# Designing an antibody Fv against a fish pyrin domain-containing protein

The target is a pyrin domain-containing protein from the fish group Eupercaria, and the sequence may cover just one domain. The modelled site takes in its N-terminal loop and neighboring helices rich in glutamate.

Target sequence: MLPKTMKMALAEMLENLTERNLEKFCHQLLDRRGEQKVRTCRVEGKSRLQIVDVLVSTFTEPGAVRVSVEILRQIHCNEEAEQLGEDTQGHTQGHTGTHTGTHT

Starting Fv: VH: EVQLQQSGTVLARPGTSVKMSCKASGYTFTKRSMHWVKQRPGQGLEWIGSISPRNGETNYKQKFKGKAKLTAVTSASTAYMEVNSLTNEDSAVYYCTRRPGGLALVYWGQGTLVTVSA VL: DIQMTQTTSSLSASLGDRVTIGCRASQDISFFLNWYQQKPDGAVRLLIYYASRLVSGVPSRFSGSGSGTHFSLTISNLEQEDIGTYFCHQGIRGRSTFGSGTKLEIK

All structures and binding changes here are computed rather than measured, reflecting how a structure prediction rates each variant's interface. Binder residues are marked HC (heavy chain) or LC (light chain), and unmarked residues belong to the target. Numbering is sequential along each chain, without an antibody numbering scheme. Each trial mutates the reference, the best design so far, and is compared with it.

## The HC loops and the LC residues beside them

Trial 1. HC R54, in CDR-H2, forms a salt bridge with target E82 but lies near the like-charged R73. What does HC R54N do?

Result: Predicted binding is about the same, and the starting design remains the reference. The asparagine makes no steady contact, while HC R99 gains a hydrogen bond to N16. Removing an attraction and a repulsion together may roughly balance out.

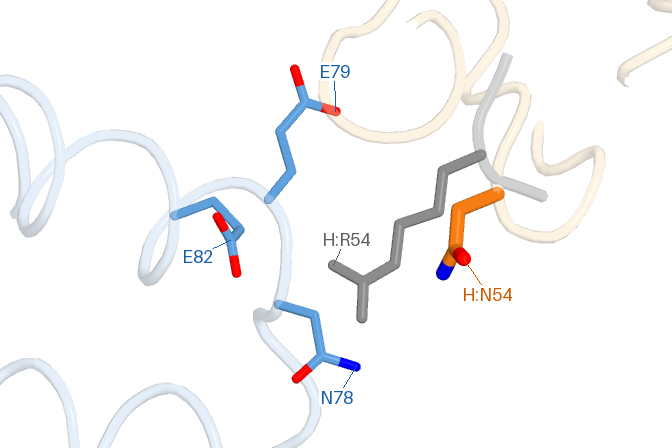
HC R54N is shown with the old side chain in gray, the new one in orange, and target N78, E79 and E82 in blue. In every panel, a dashed line is a polar contact in that particular model; the description keeps to bonds found in a majority of the models.

Trial 2. In CDR-H3, HC L103 rests against E12 and N16, and HC V106 against L2. LC Y50, in CDR-L2, contacts K4, M8 and E12, hydrogen-bonding to the glutamate. How does HC L103N/HC V106R/LC Y50D fare?

Result: It gives a predicted loss. The Fv cannot be placed reliably on the target. Losing nonpolar surface and putting an aspartate near E12 could both hurt, but their effects cannot be separated.

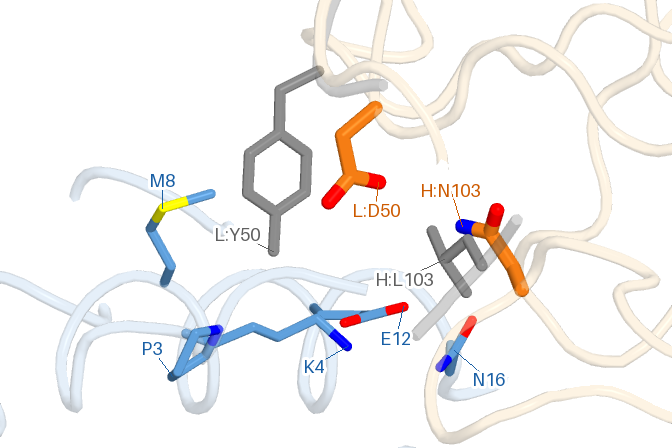
LC Y50D and HC L103N appear with target P3, K4, M8, E12 and N16.

Trial 3. What happens when HC V106G removes the side chain that leans on target L2?

Result: Predicted binding hardly moves, and the valine stays. Glycine has no lasting target contact, and the backbone hydrogen bond from HC G101 to Q83 disappears. The valine may be dispensable because LC L46 and LC Y49 also cover L2.

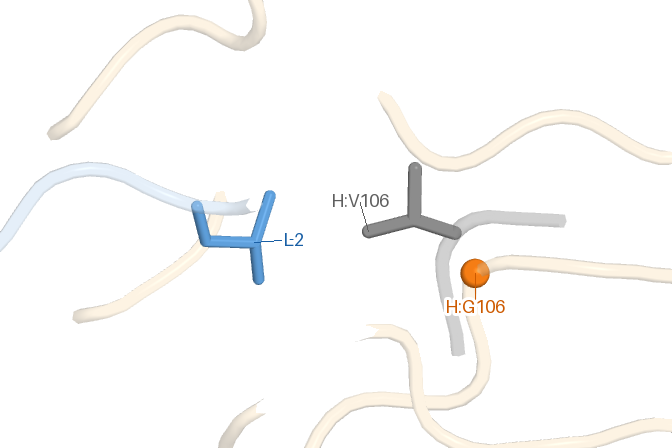
HC V106G is shown beside target L2.

Trial 4. HC R32, in CDR-H1, lies against Q83 and pairs with E86. Framework residue LC Y49 touches L2 and hydrogen-bonds to the P3 backbone, while the backbone of LC G94, in CDR-L3, bonds to N16. What follows from HC R32K/LC Y49F/LC G94Y?

Result: The combination brings a predicted loss. HC K32 keeps the salt bridge and hydrogen-bonds to Q83. LC Y94 keeps the backbone bond and adds packing and hydrogen bonds with N16 and E80. LC F49 still touches L2 but has no hydroxyl for P3. That missing bond, or the bulk at LC 94, may outweigh the additions.

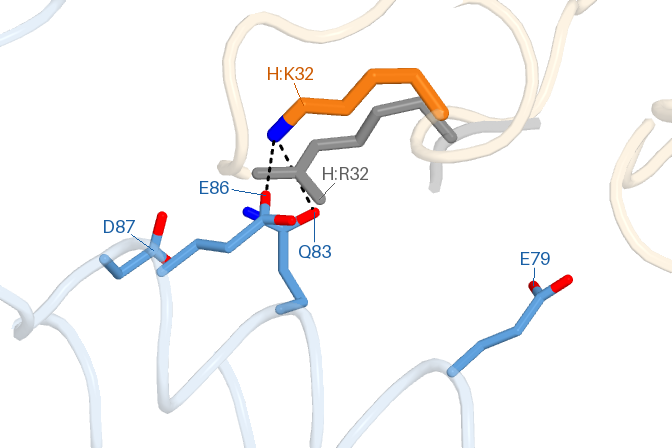
HC R32K appears with target E79, Q83, E86 and D87.

## CDR-H3 and the surrounding loops

Trial 5. HC G102, in CDR-H3, only grazes K4, E12 and Q83. What is the effect of HC G102R?

Result: A predicted loss follows. The arginine hydrogen-bonds to the L2 backbone and presses against K4. Elsewhere, HC R32 gains a hydrogen bond to Q83 and LC R93 a salt bridge with E15. Crowding within the loop and repulsion from K4 probably cost more than these contacts return.

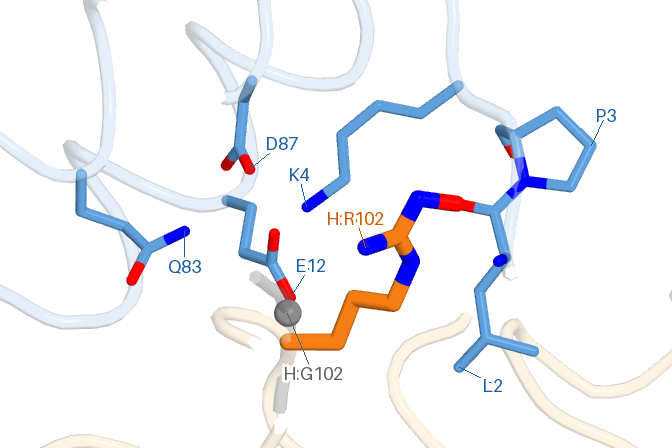
HC G102R is shown among target L2, P3, K4, E12 and Q83.

Trial 6. HC R99, in CDR-H3, brushes N16. LC Y50 lies against K4, M8 and E12, and the LC G94 backbone bonds to N16. How does HC R99A/LC Y50K/LC G94L compare?

Result: The predicted loss is large, and no dependable arrangement of the complex emerges. Trading an aromatic ring for a positive charge near K4 is one plausible cause, and bulk at LC 94 is another.

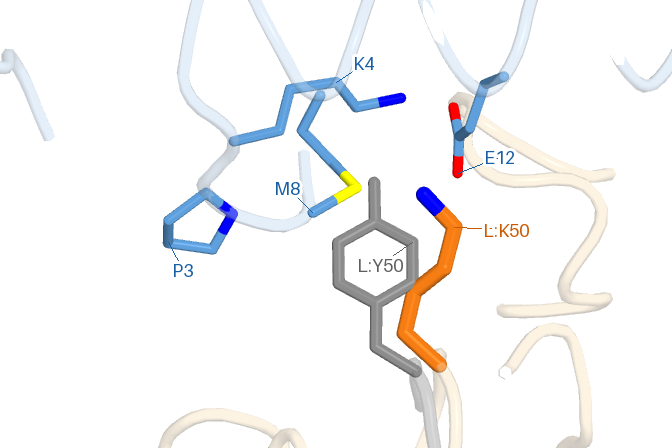
LC Y50K, with the variant laid onto the reference's pose, appears near target P3, K4, M8 and E12.

Trial 7. HC K31, in CDR-H1, skims E79, E82 and E86, and HC R54 pairs with E82. LC R93, in CDR-L3, packs and hydrogen-bonds with N16 and L17, close to R48. What does HC K31Y/HC R54N/LC R93V do?

Result: It produces a large predicted loss, with a placement too uncertain for reading contacts. Removing three positive charges may weaken attraction to this acidic surface. HC R54N alone changes little, which points to the other mutations or to the combination.

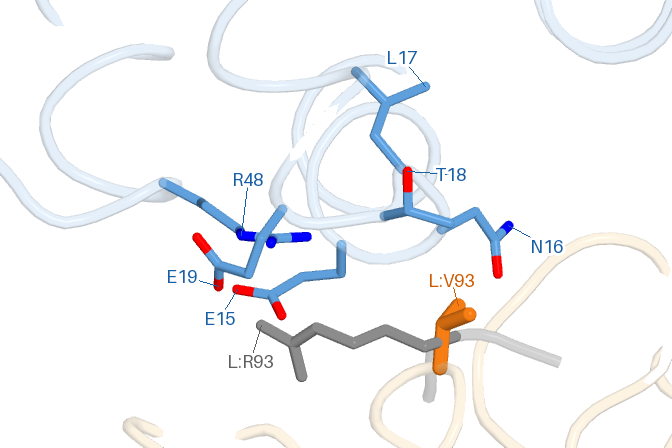
LC R93V is shown with target E15, N16, L17, E19 and R48.

Trial 8. HC P100, in CDR-H3, sits against L2. What comes of HC P100E?

Result: This is a predicted gain, and the variant becomes the reference. The glutamate packs against M1. Hydrogen bonds form from HC R32 to Q83, HC R99 to N16 and the HC G102 backbone to E12. Meanwhile HC G101 loses its backbone bonds to K4 and Q83, and LC Y50 its packing against E12. Release from proline's rigid ring may let the loop settle differently, so the new charge is not necessarily the cause.

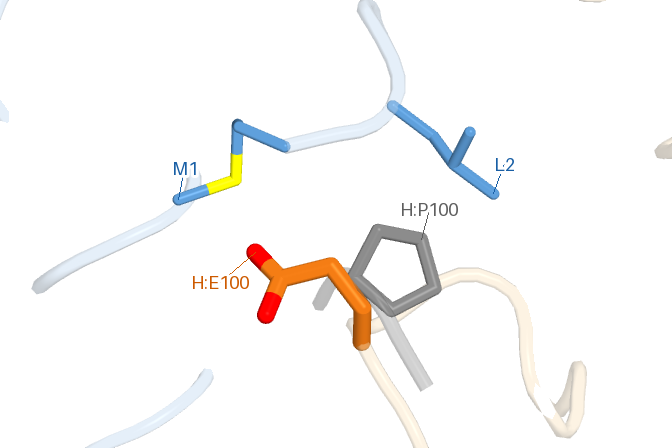
HC P100E appears beside target M1 and L2.

Trial 9. HC R99 now hydrogen-bonds to N16. How does HC R99Y fare?

Result: Predicted binding is essentially unchanged, so the arginine is kept. The tyrosine only just reaches E12 and N16. LC I92 and LC R93 gain contacts around E15 and N16, perhaps offsetting the lost bonds from HC S33 to E79 and the lost packing of HC R32 against Q83.

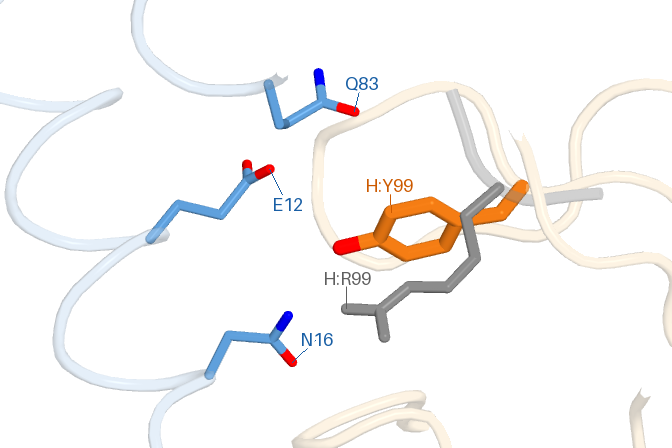
HC R99Y is shown with target E12, N16 and Q83.

Trial 10. In this reference, the HC G102 backbone hydrogen-bonds to E12. What happens with HC G102Y?

Result: The variant shows a predicted loss. Tyrosine keeps that bond, lies along L2, P3 and K4, and bonds to the P3 backbone. However, LC Y49 loses its own bond to P3, LC Y50 its bond to E12, and LC F31 its contact with target L49. As with arginine, a large side chain here seems to compete for limited room.

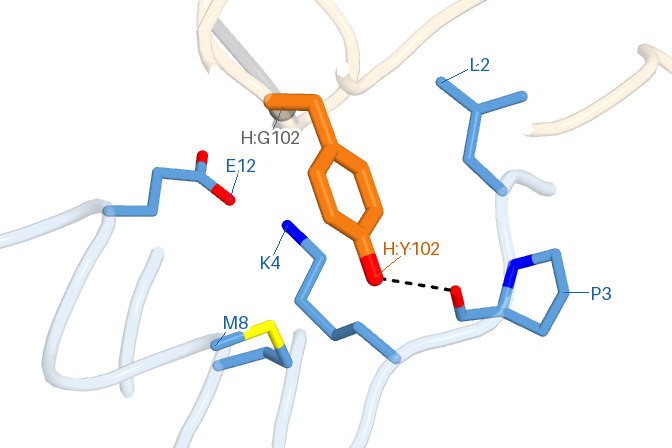
HC G102Y appears among target L2, P3, K4, M8 and E12.

## The LC loops around target E15 and N16

Trial 11. LC R93 now bonds backbone to backbone with E15, touches L17 and forms a salt bridge with E19, still near R48. What is the effect of LC R93Y?

Result: The outcome is a predicted loss. Tyrosine retains the backbone bond and rests against R48, and the HC L103 backbone gains a bond to E12. The E19 salt bridge and L17 contact are gone, and they appear to be worth more than relief from the nearby positive charge.

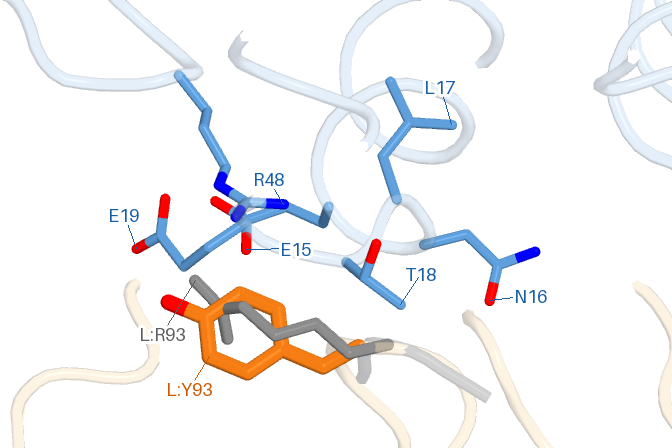
LC R93Y is shown with target E15, L17, E19 and R48.

Trial 12. HC R99 bonds to N16, HC L103 lies against E12 and N16, and LC I92, in CDR-L3, lightly touches E15. How does HC R99I/HC L103N/LC I92K compare?

Result: Together they give a predicted loss. HC I99 has no stable contact, HC N103 bonds to N16 and through its backbone to E12, and LC K92 pairs with E15. Backbone bonds from LC R93 to E15 and LC G94 to N16 vanish, although LC R93 gains one to N16. The new polar contacts may not repay the lost leucine packing and altered CDR-L3 bonding.

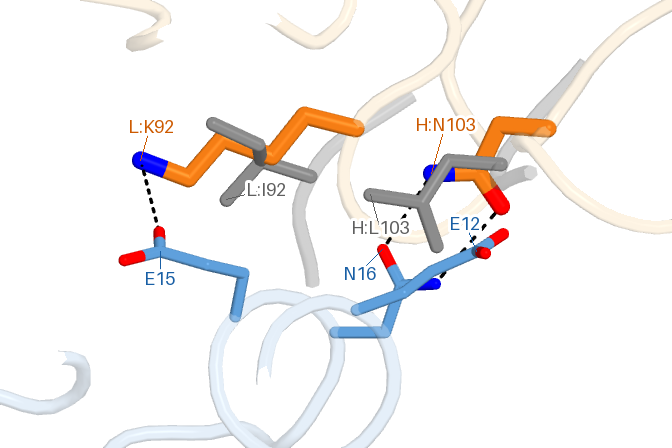
HC L103N and LC I92K appear with target E12, E15 and N16.

Trial 13. HC V106 touches L2, and LC I92 grazes E15. LC F31, in CDR-L1, sits against target M8 and L49. What does HC V106L/LC F31E/LC I92L do?

Result: A predicted loss comes with a shift in the Fv's position. HC L106 still meets L2, LC L92 reaches target L49, and LC E31 finds no steady partner. HC R54 gains a salt bridge with E79, but HC R32 loses its hold on Q83 and HC S33 its backbone bond to E79. A charge facing nonpolar M8 and L49 is a plausible, though unisolated, cause.

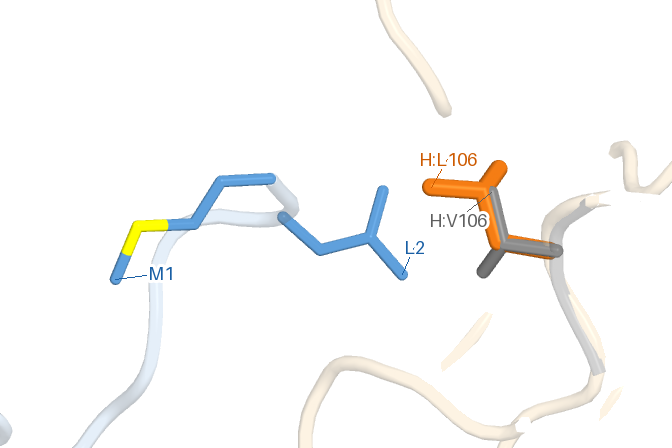
HC V106L, with the reference laid onto the new pose, is shown beside target M1 and L2.

Trial 14. LC F32, in CDR-L1, covers A11, E12 and E15. LC Y49 engages L2 and P3, and LC R93 engages E15, L17 and E19. What follows from LC F32H/LC Y49V/LC R93W?

Result: There is a large predicted loss, and no trustworthy pose. The mutations probably weaken several parts of the interface at once, since they shrink or remove aromatic rings and take away the charge that pairs with E19.

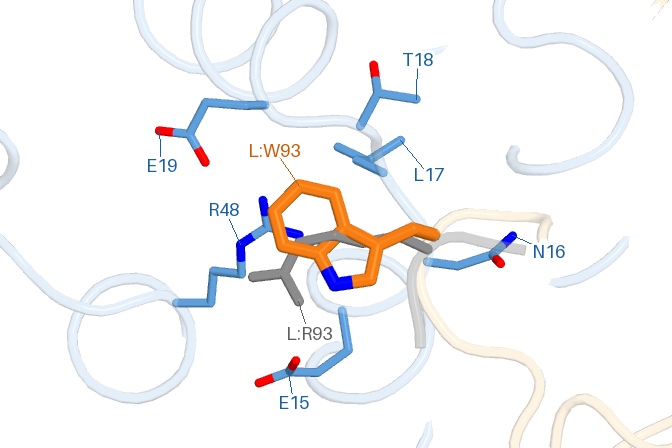
LC R93W appears with target E15, N16, L17, E19 and R48.

Trial 15. HC N55, in CDR-H2, has no steady target contact, and LC R53, in CDR-L2, brushes P3. The LC G94 backbone bonds to N16. How does HC N55D/LC R53H/LC G94N fare?

Result: A predicted gain makes this the new reference, with all three mutations carried forward. Neither HC D55 nor LC H53 holds a target contact. LC N94 keeps the bond to N16 and adds backbone-to-backbone bonding with it. LC I92 packs against E15, and LC R93 gives up its L17 packing while gaining a salt bridge with E15 and a hydrogen bond to that residue's backbone. Better seating of CDR-L3 is a reasonable inference, but no single mutation can be credited.

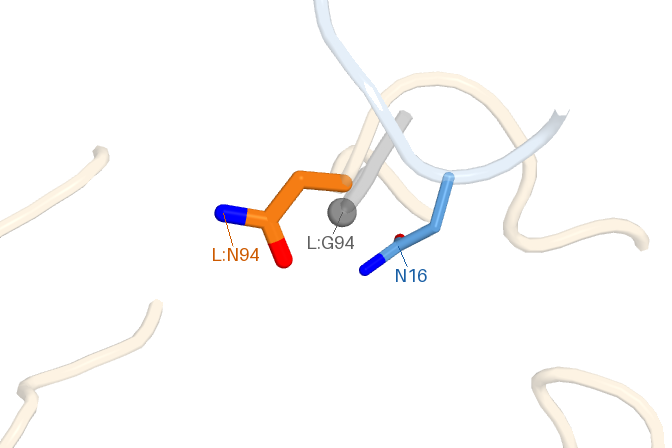
LC G94N is shown beside target N16.

Trial 16. LC N94 holds N16 through backbone hydrogen bonds. What happens with LC N94F?

Result: The swap leads to a predicted loss. Phenylalanine lies against N16, E79 and E80 and keeps a backbone bond to N16, but the backbone-to-backbone link is gone. LC R93 gains contact with N16 while losing its E19 salt bridge, R48 packing and backbone pairing with E15. Bulk here may unseat the loop, which also fits the combinations containing tyrosine or leucine.

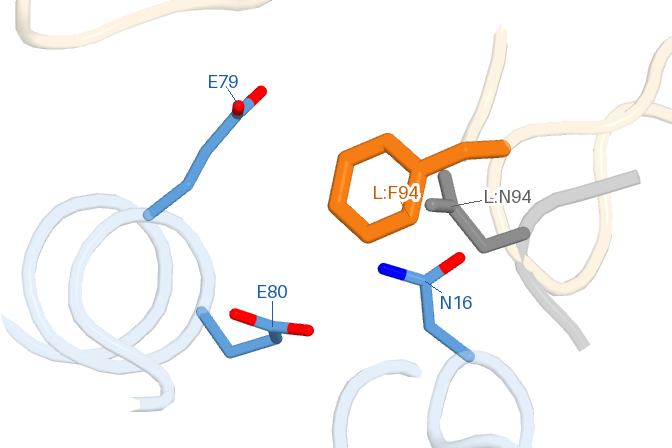
LC N94F appears with target N16, E79 and E80.

## The binder surface around target L2

Trial 17. LC Y49 lays its ring against L2 and hydrogen-bonds to the P3 backbone. What is the effect of LC Y49N?

Result: This single mutation causes a large predicted loss. Asparagine makes no lasting contact, LC V55 parts from L2, and LC R93 loses its salt bridge and a hydrogen bond with E15, although LC Y50 regains packing against E12. The shorter side chain probably cannot reach far enough to hold the target's N-terminal loop.

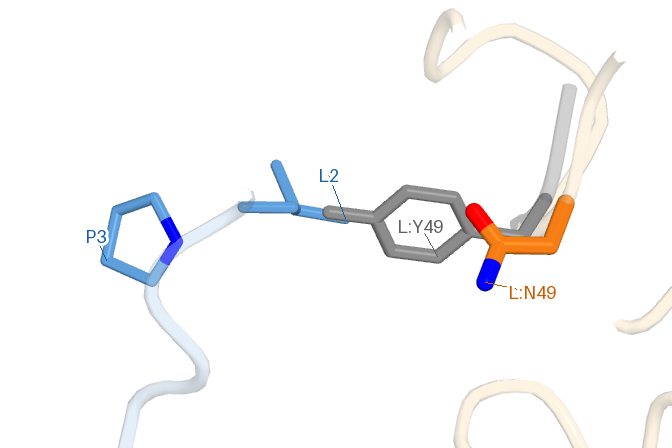
LC Y49N is shown with target L2 and P3.

Trial 18. HC V106 makes only glancing contact with L2 in this reference. What does HC V106Q do?

Result: The predicted loss is large. Both the glutamine and HC E100 now pack against L2, while HC R54 loses contact with N78 and LC R93 a hydrogen bond to the E15 backbone. These changes do not readily explain the size of the loss. Since glycine is tolerated in the starting design, the trouble may be fitting a longer, polar side chain beside a leucine.

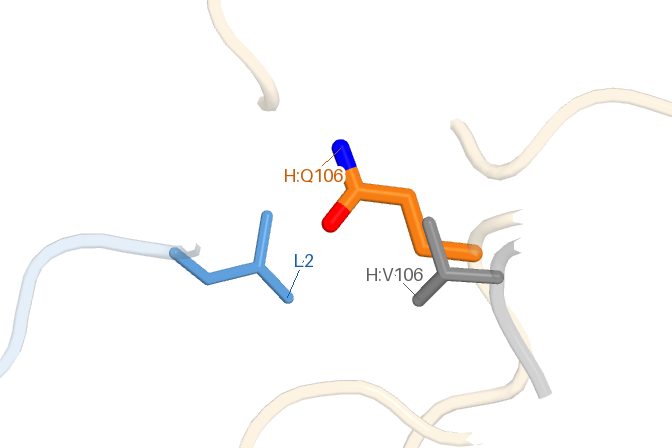
HC V106Q appears beside target L2.

## The whole interface

The best design combines HC N55D/HC P100E/LC R53H/LC G94N, from trials 8 and 15. It shows a large predicted gain over the start, and its interface is modelled with moderate confidence.

Final Fv: VH: EVQLQQSGTVLARPGTSVKMSCKASGYTFTKRSMHWVKQRPGQGLEWIGSISPRDGETNYKQKFKGKAKLTAVTSASTAYMEVNSLTNEDSAVYYCTRREGGLALVYWGQGTLVTVSA VL: DIQMTQTTSSLSASLGDRVTIGCRASQDISFFLNWYQQKPDGAVRLLIYYASHLVSGVPSRFSGSGSGTHFSLTISNLEQEDIGTYFCHQGIRNRSTFGSGTKLEIK

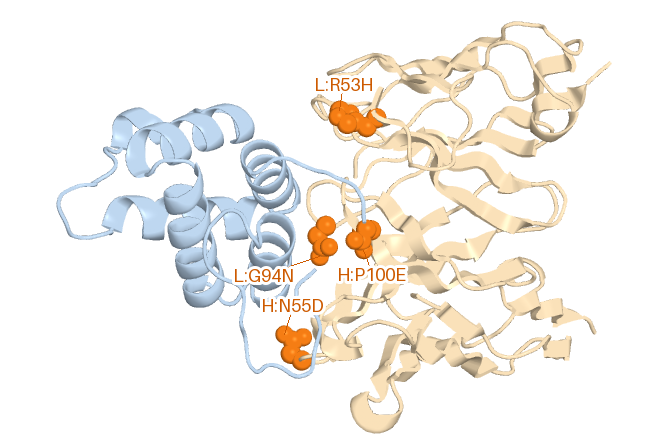
The whole final complex shows the target in pale blue and the binder in pale orange, with side chains that differ from the start as orange spheres.

At the target's N-terminal end, the predictions favor an aromatic LC surface. The clearest case is LC Y49, whose ring meets L2 and whose hydroxyl can reach P3. LC F31, LC F32, LC Y50 and HC L103 cover the helix from M8 to N16 and seem worth keeping, though they are mutated only in combinations.

Around E15, N16 and E19, the predictions favor arginine at LC 93 for salt bridges and a compact residue at LC 94 that allows backbone bonding, with asparagine supported only alongside HC D55 and LC H53. CDR-H3 does best with glutamate in place of proline at HC 100 and with glycine at HC 102. On the acidic helix bearing E79 and E86, positive HC K31 and HC R32 and small, polar HC S33 supply modelled contacts, though none is tested alone.

The predictions argue against bulk at HC 102 or LC 94, a long polar side chain at HC 106, and replacing the LC aromatics with small or charged residues. Extra contacts at a mutated position often accompany a predicted loss, so each mutation should also be judged by what it displaces elsewhere.